# Nanobody designs against a CENP-V/GFA domain-containing protein

Target, a CENP-V/GFA domain-containing protein from Geminigeraceae: MSSYSCICGKVKVEYSGNPMFVAYCHCVECRKTCAAPYFHGSGFPKDNVKIVNGESTGSFAAKQMPRHFCKDCGTYVYGNAGEFYVLPCGLMDKPPAAQFHIWTSEKAIPVLPEDGLPRFEQGPK

Starting nanobody, numbered sequentially along its chain: QVQLVESGGGLVQAGDSLRLSCAASGRTSSIIVMGWFRQAPGKERERVASIIWAIDETDYADSVKGRFTISRDNAKRTLYLQMNTLKPEDTAVYYCAAVDSGYVMYWGQGTQVTVSS

In silico complex, binder last:
């Protein structure tokens, strides 16, 4: 069982098992959600995730999924894709390594790092 | 828009092998990952194995490493799980799952695997 919290500590996310996938996502929605040039995210089935004090989150509907933030400190704590959650790896003490880049057609950085990872303009083909 | 249909479950003896299949149809070109999950009565659903579709990169739960092999046939849009050296604790409903690049997850209806001692 692993966990992370928002900046103020009110919202805690507990998660278990291995993620379904770990990606660097370059889509505009992820970049705006995190105010970052790309998003390091991991997908976990909902049964492997517990949101502690979830009533302290606010959320907004976005094109891809509802996005949840701590109402008090603003930390983006998870995306709710229904059957799974997308967890921000930047909040983890030991983030899992990304396996690929997606949505590179929307990248903000001019040159992607030479990390040897597969790159997909939208998704794998 | 993606449909997943599992087959190959059944009742077997400890030590036996079984192969599960999952046929994917519909809009399959945007799938980024597929995998097998299982749920025993009274337990949480757990990931058994997964494969990153385009690059054939696999990962396994520790409890099945060395005994189970996930694979795919891209031409047939079919995912497989070869389960060797089955144990009674492998008894569960096994689900095929897929996630597309829009973060939509799809589940099959599940197939029962029962391993008697």
């Amino acid at each position: 069982m692993s966990s992370y919290s928002c900046i103020c500590g009110k919202v805690k996310v507990e998660y278990s098992g291995n993620p379904m996938f770990v990606a660097y996502c370059h889509c505009v929605e992820c970049r705006k959600t995190c105010a970052a040039p790309y998003f390091h995210g991991s997908g976990f089935p909902k049964d492997n995730v517990k949101i502690v004090n979830g009533e302290s989150t606010g959320s907004f509907a976005a094109k891809q999924m509802p996005r949840h933030f701590c109402k008090d400190c603003g930390t983006y704590v998870y995306g709710n894709a229904g059957e799974f959650y997308v967890l921000p790896c930047g909040l983890m003490d030991k983030p899992p390594a990304a396996q690929f880049h997606i949505w590179t057609s929307e990248k903000a950085i001019p040159v992607l790092p030479e990390d040897g990872l597969p790159r997909f303009e939208q998704g794998p083909k | 828009q993606v449909q997943l249909v599992e087959s190959g479950g059944g009742l077997v003896q400890a030590g036996d092998s079984l192969r599960l299949s999952c046929a994917a149809s519909g809009r399959t070109s945007s799938i980024i990952v597929m995998g097998w999950f299982r749920q025993a009565p009274g337990k949480e659903r757990e990931r058994v194995a997964s494969i990153i579709w385009a690059i054939d990169e696999t990962d396994y739960a520790d409890s099945v490493k060395g005994r189970f092999t996930i694979s795919r046939d891209n031409a047939k849009r079919t995912l497989y799980l070869q389960m060797n050296t089955l144990k009674p604790e492998d008894t569960a409903v096994y689900y095929c799952a897929a996630v597309d690049s829009g973060y939509v997850m799809y589940w099959g209806q599940g197939t029962q695997v029962t391993v008697s001692s």

All structures and binding effects described here were computed rather than measured, and experiments might give different results.

## The rim of the interface and CDR2

Design 1 combined A54V and M105R. In the binder, CDR2 Ala54 lay against target Phe120 and Pro124, and CDR3 Met105 against target Met20, Glu83 and Phe84. Predicted affinity was essentially unchanged, and the starting sequence was kept. Val54 retained only Phe120, and Arg105 only Glu83, without forming a salt bridge.

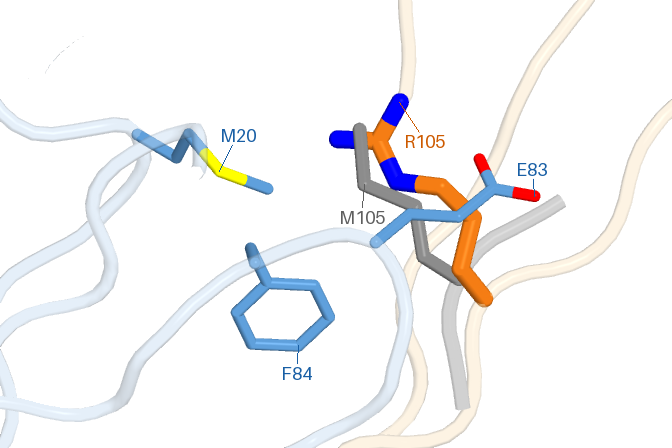
M105R beside target Met20, Glu83 and Phe84, with the old side chain gray, the new one orange and target residues blue, as in all close-ups. In every panel, a dashed line is a polar contact in that particular model; the text counts only contacts that most of the models share.

Design 2 made S29H in CDR1, where the serine grazed target Pro124 and Lys125. The mutation was predicted to be harmless, but was not adopted. Histidine only brushed Lys125, suggesting that this position contributed little.

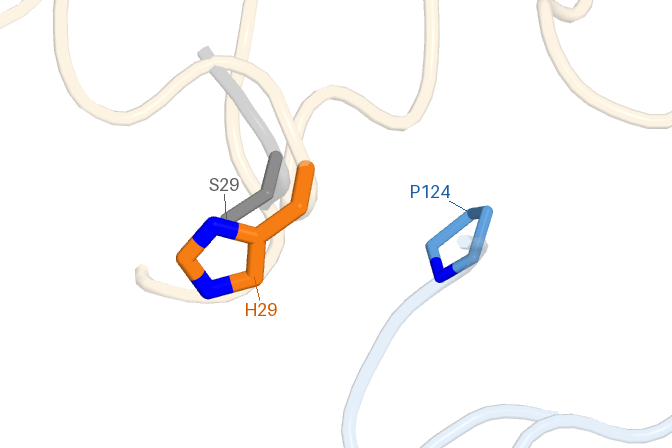
S29H near target Pro124.

Design 3 introduced I52Q in CDR2, replacing an isoleucine that rested on target Gln99 and Phe100. Predicted affinity rose, making this the best design so far. Gln52 gave up Phe100 but hydrogen-bonded to the backbone of target Met20. Elsewhere, binder Arg47 and Ser101 bonded to the target backbone at Asn18 and Gln122, respectively. These polar contacts may have outweighed the lost packing.

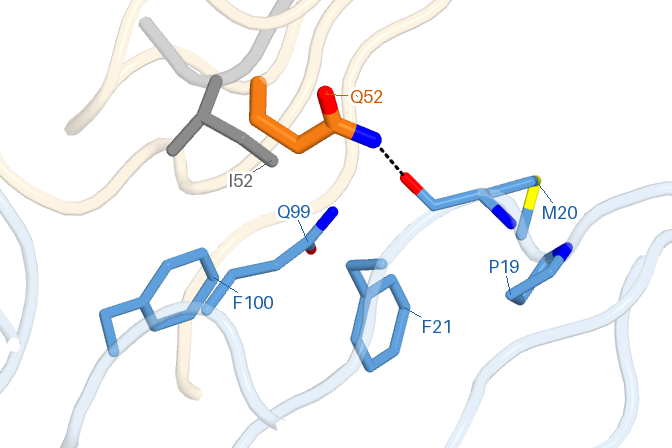
I52Q among target Met20, Phe21, Gln99 and Phe100.

## CDR3 and the surface around target Phe21

Design 4 paired V33R with Y103F. CDR1 Val33 touched target Met20, while CDR3 Tyr103 nestled among target Phe21, Cys25, Gln64, Met65, Phe84 and Val86. The design scored far below the best so far. Arg33 hydrogen-bonded to the Met20 backbone, and Phe103 reached target Ile102 but lost Cys25 and Gln64. Either the missing hydroxyl or a bulky charge beside a nonpolar surface could have been responsible.

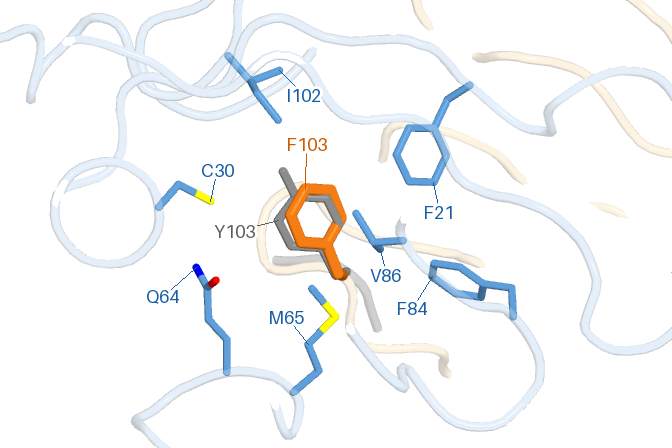
Y103F among target Phe21, Gln64, Met65, Phe84, Val86 and Ile102.

Design 5 carried V104F, at a CDR3 position with no lasting target contact. The result was a predicted loss, and valine stayed. Phenylalanine did not engage the target either, so the contacts offered no explanation.

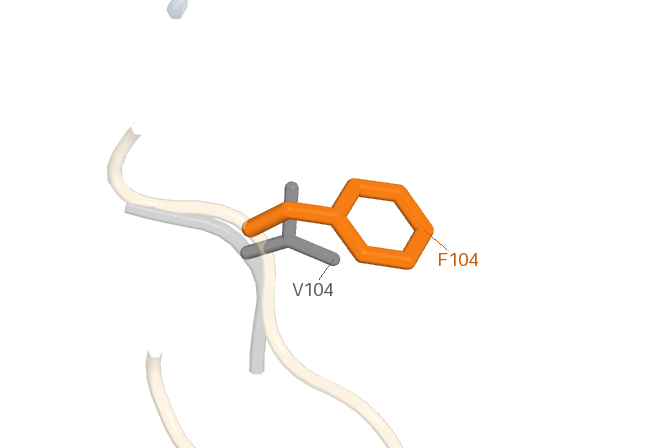
V104F, with no target residue close enough to be drawn.

Design 6 made V99L and S101I in CDR3. Val99 touched target Phe84, and Ser101 hydrogen-bonded through its backbone to target Trp103 and through its hydroxyl to the target's Gln122 backbone. Together the mutations were predicted to be harmful. Leu99 added target Phe21, and Ile101 traded the Gln122 bond for packing against target Ile102, Trp103, Gln122 and Gly123. Binder Arg47 lost its bond to Asn18, so the larger side chains may have shifted the fit.

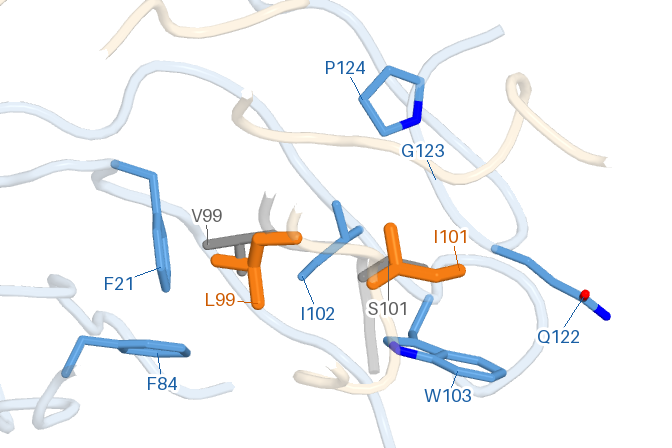
S101I and V99L near target Phe21, Phe84, Ile102, Trp103 and Gln122.

## CDR2 and CDR3 beside target Phe100 and Trp103

Design 7 combined I31L with Q52V. CDR1 Ile31 skimmed target Pro124, and Gln52 contacted target Gln99 and the Met20 backbone. The pair scored above design 3 and became the best design so far. Leu31 remained peripheral, whereas Val52 gave up the hydrogen bond and lay against both Gln99 and Phe100. A compact nonpolar group may have suited this spot, although neither mutation was tested alone.

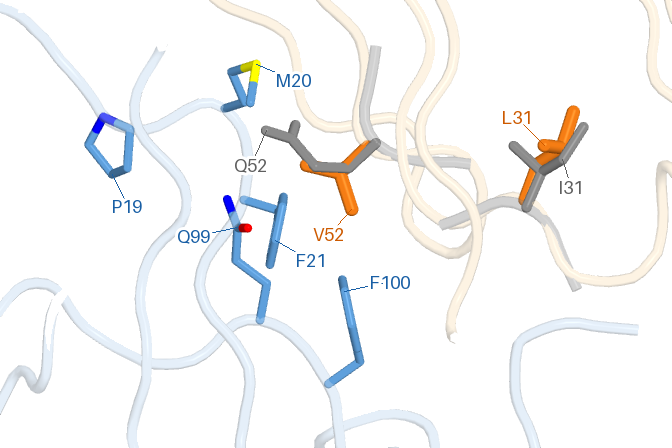
Q52V and I31L, with target Met20, Phe21, Gln99 and Phe100.

Design 8 introduced V99P and G102Y in CDR3, where Val99 met target Phe84 and Gly102 lay at the fringe of target Gln64. Predicted affinity fell sharply. Pro99 contacted target Phe21 instead of Phe84, and Tyr102 leaned on target Trp103. Adding proline and removing glycine both restrict a backbone, which may have disturbed the loop.

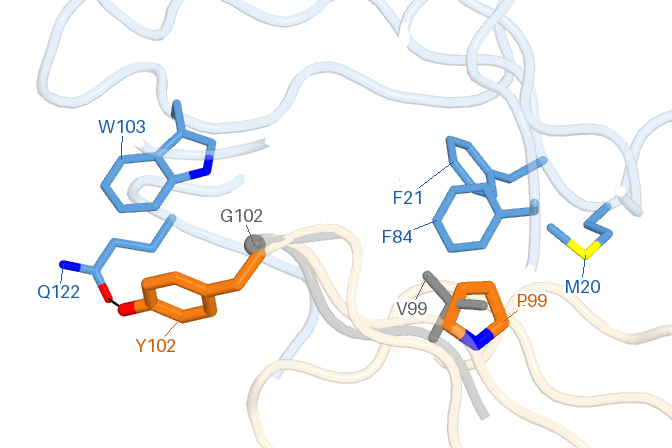
V99P and G102Y near target Phe21, Phe84 and Trp103.

Design 9 made S101T, at the serine bonded to target Trp103 and Gln122. It scored level with design 7, which remained the best so far. Threonine kept the backbone bond to Trp103 and lost the Gln122 bond, perhaps compensating through new contact with target Ile102 and Phe120.

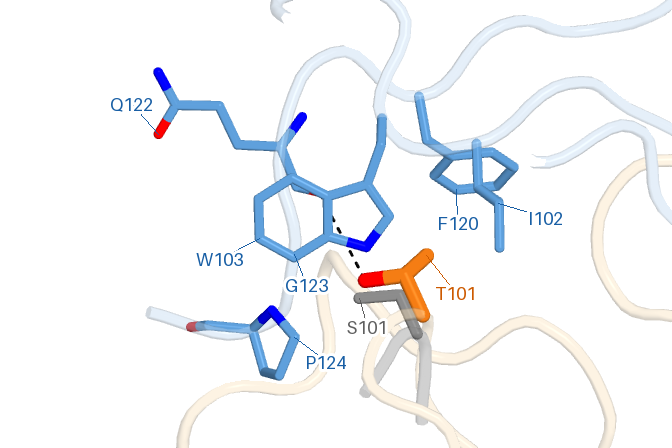
S101T beside target Ile102, Trp103, Phe120 and Gln122.

Design 10 replaced the same hydrogen-bonding serine through S101V. Predicted affinity again held steady, and serine was retained. Valine preserved the backbone bond and rested against target Trp103, Gln122 and Gly123. Modest packing could apparently stand in for the hydroxyl.

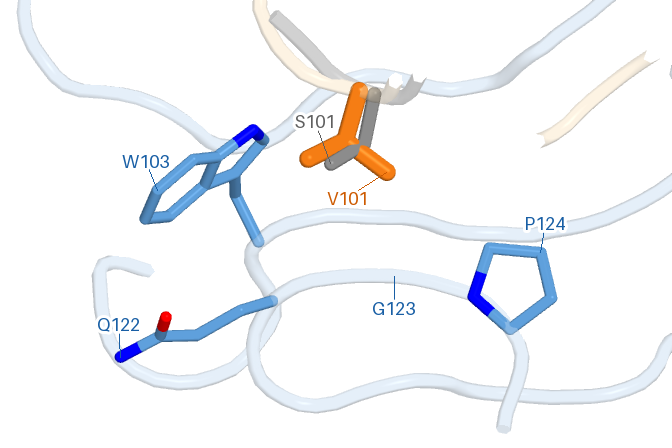
S101V beside target Trp103, Gln122 and Gly123.

Design 11 carried E57N in CDR2, where the glutamate made only glancing contact with target Gln99. This mutation was predicted to be harmful and was dropped. Asparagine was equally marginal, so direct contacts did not explain the cost of this shorter, uncharged side chain.

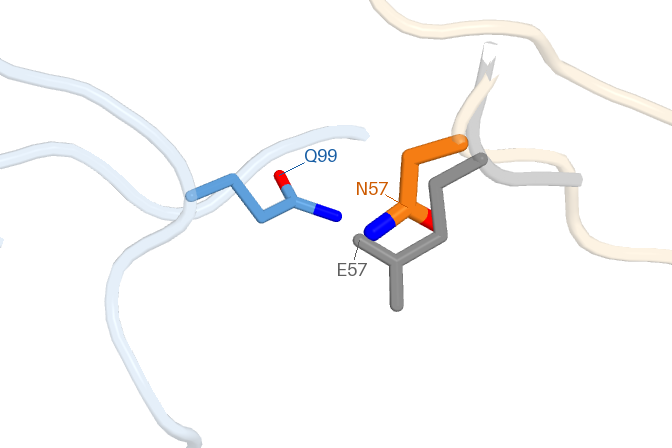
E57N near target Gln99.

## The CDR3 pocket and the neighboring CDR2 patch

Design 12 made Y103R, replacing the ring held by target Phe21, Gln64, Met65, Phe84 and Val86. A large predicted loss followed. Arginine hydrogen-bonded to Gln64 but lost Val86 and brought its positive charge close to target Arg67. Charge repulsion and poorer filling of a mostly hydrophobic pocket probably both contributed.

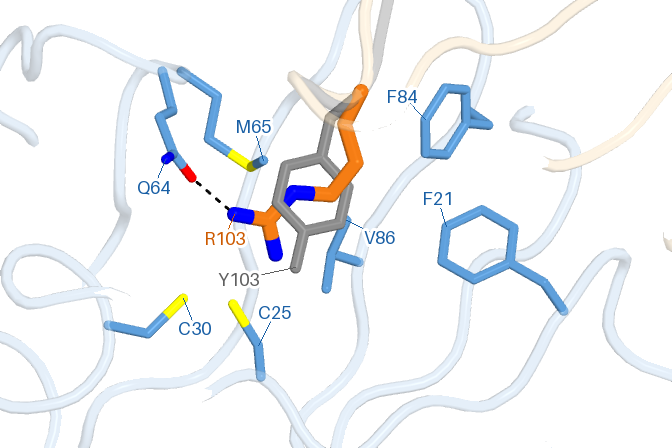
Y103R among target Phe21, Gln64, Met65, Phe84 and Val86.

Design 13 paired V99H with S101P, altering the binder's contact with target Phe84 and its bonds to target Trp103 and Gln122. It scored far below design 7. The model could not place this binder reliably, leaving the new contacts unknown. Proline lacks a backbone NH and histidine is more polar than valine, so either could have disrupted the site.

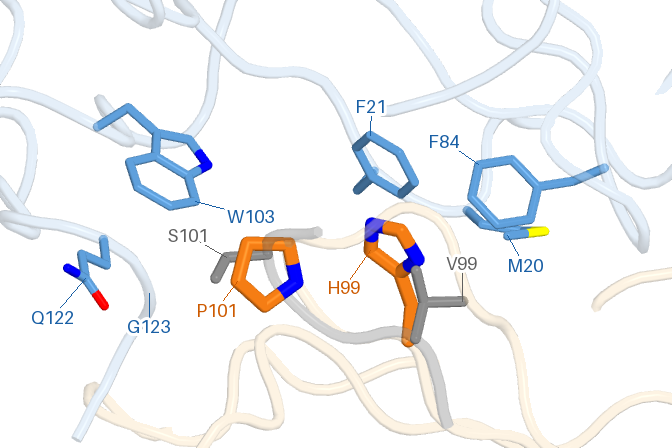
S101P and V99H, with target Phe21, Phe84, Trp103 and Gln122.

Design 14 combined V52S and I55L in CDR2. Val52 lay against target Gln99 and Phe100, and Ile55 against target Gln99 and Pro118. Predicted affinity fell steeply. Ser52 scarcely reached Gln99, Leu55 lost Pro118, and binder Arg47 no longer bonded to the backbone of target Asn18 and Pro19. Reduced packing at both positions may have loosened this side of the interface.

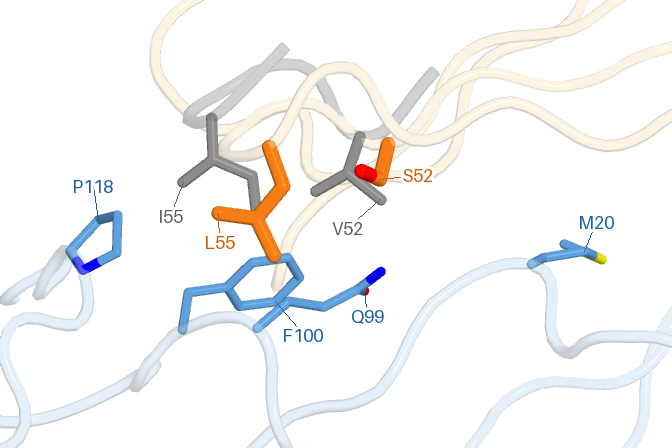
V52S and I55L near target Gln99, Phe100 and Pro118.

Design 15 made V52I and G102S, at the valine touching target Gln99 and Phe100 and the glycine just within reach of target Gln64. The pair was predicted to be very harmful. Ile52 kept both contacts and added target Phe21, Ser102 stayed marginal, and binder Arg47 lost its bond to Asn18. Isoleucine had already been outscored in design 3, but CDR3 may also have depended on glycine's flexibility.

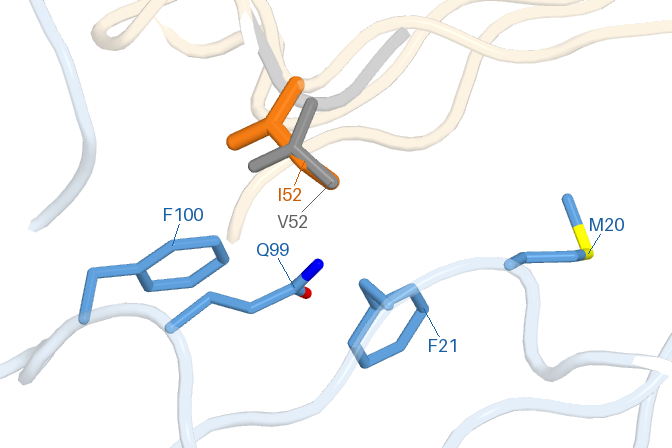
V52I among target Met20, Phe21, Gln99 and Phe100.

## CDR1, CDR3 and the target's C-terminal tail

Design 16 introduced S30N in CDR1, where the serine only brushed target Pro124. It produced a predicted gain and replaced design 7 as the best so far. Asn30 settled against target Gln122 and Gly123 and hydrogen-bonded to the Gly123 backbone. The longer amide side chain probably reached a partner that serine could not.

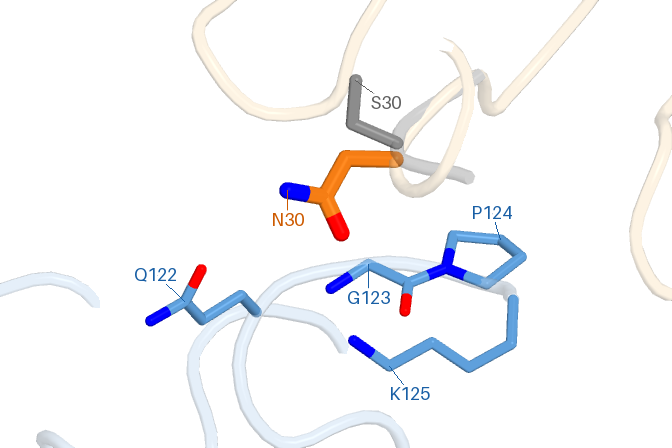
S30N beside target Gln122, Gly123, Pro124 and Lys125.

Design 17 paired S29R with Y103Q. Ser29 skirted target Pro124 and Lys125, while Tyr103 filled its pocket between target Phe21, Met65, Phe84 and their neighbors. The design scored far below design 16. Arg29 remained peripheral, Gln103 kept only Met65 and Phe84, and binder Asn30 lost its hold on Gly123. Removal of the ring was the likelier cause, given design 12, although Arg29 may have unsettled CDR1.

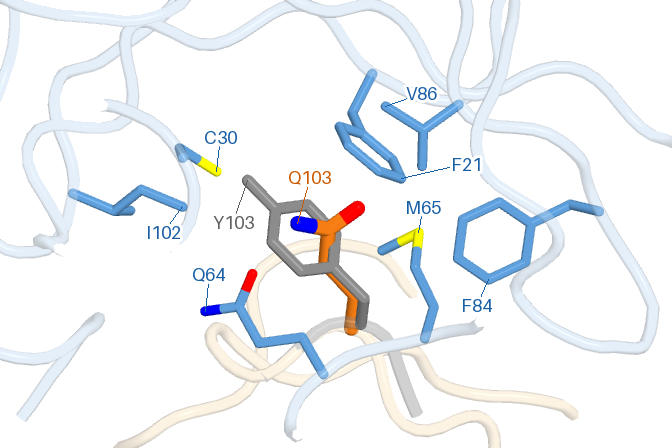
Y103Q among target Phe21, Gln64, Met65, Phe84 and Val86.

Design 18 combined L31I with V99I. Leu31 grazed target Pro124, and Val99 touched target Phe84. Predicted affinity rose above that of design 16, and both mutations were kept. The restored Ile31 stayed peripheral, while Ile99 spanned target Met20, Phe21 and Phe84, and binder Arg77 gained a bond to the backbone of target Lys125. Fuller packing with a still β-branched residue at 99 was a plausible cause, though it was not isolated.

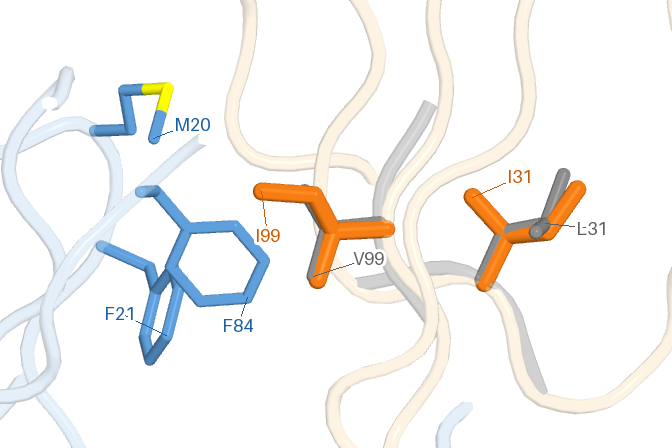
V99I and L31I, with target Met20, Phe21 and Phe84.

## The interface as a whole

Design 18 was the best overall and scored far above the starting nanobody, with a confidently predicted interface. Its net mutations were S30N, I52V and V99I.

Final sequence: QVQLVESGGGLVQAGDSLRLSCAASGRTSNIIVMGWFRQAPGKERERVASIVWAIDETDYADSVKGRFTISRDNAKRTLYLQMNTLKPEDTAVYYCAAIDSGYVMYWGQGTQVTVSS

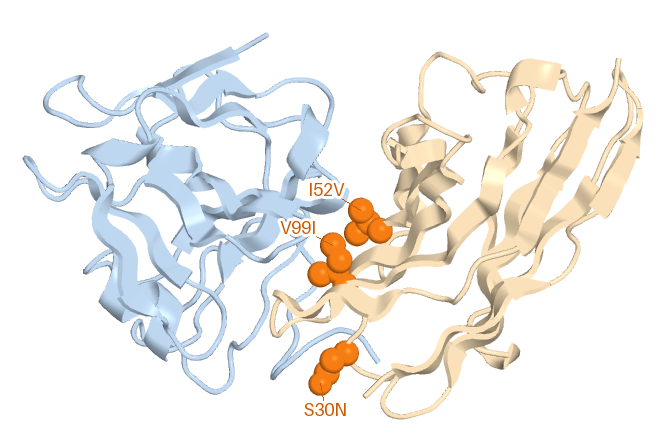
The final complex, with the target pale blue, the binder pale orange and side chains that differ from the start as orange spheres.

The predictions favored a hydrophobic center, with binder Tyr103 in the pocket lined by target Phe21, Met65, Phe84 and Val86, and Ile99 covering target Met20, Phe21 and Phe84. In CDR2 they favored compact Val52 against target Gln99 and Phe100, with Ile55 reaching Pro118. Around this center, the preferred design hydrogen-bonded to the target's backbone, with Asn30 engaging Gly123, Arg47 engaging Asn18 and Ser101 engaging Gln122. Position 101 also tolerated threonine or valine, both of which preserved its backbone bond to target Trp103.

The predictions argued against arginine at binder position 103, shortening Glu57 to asparagine and enlarging Val104 to phenylalanine. Other replacements of Tyr103, replacements of Gly102, prolines in CDR3 and serine at 52 also appeared best avoided, although these were seen only alongside other mutations.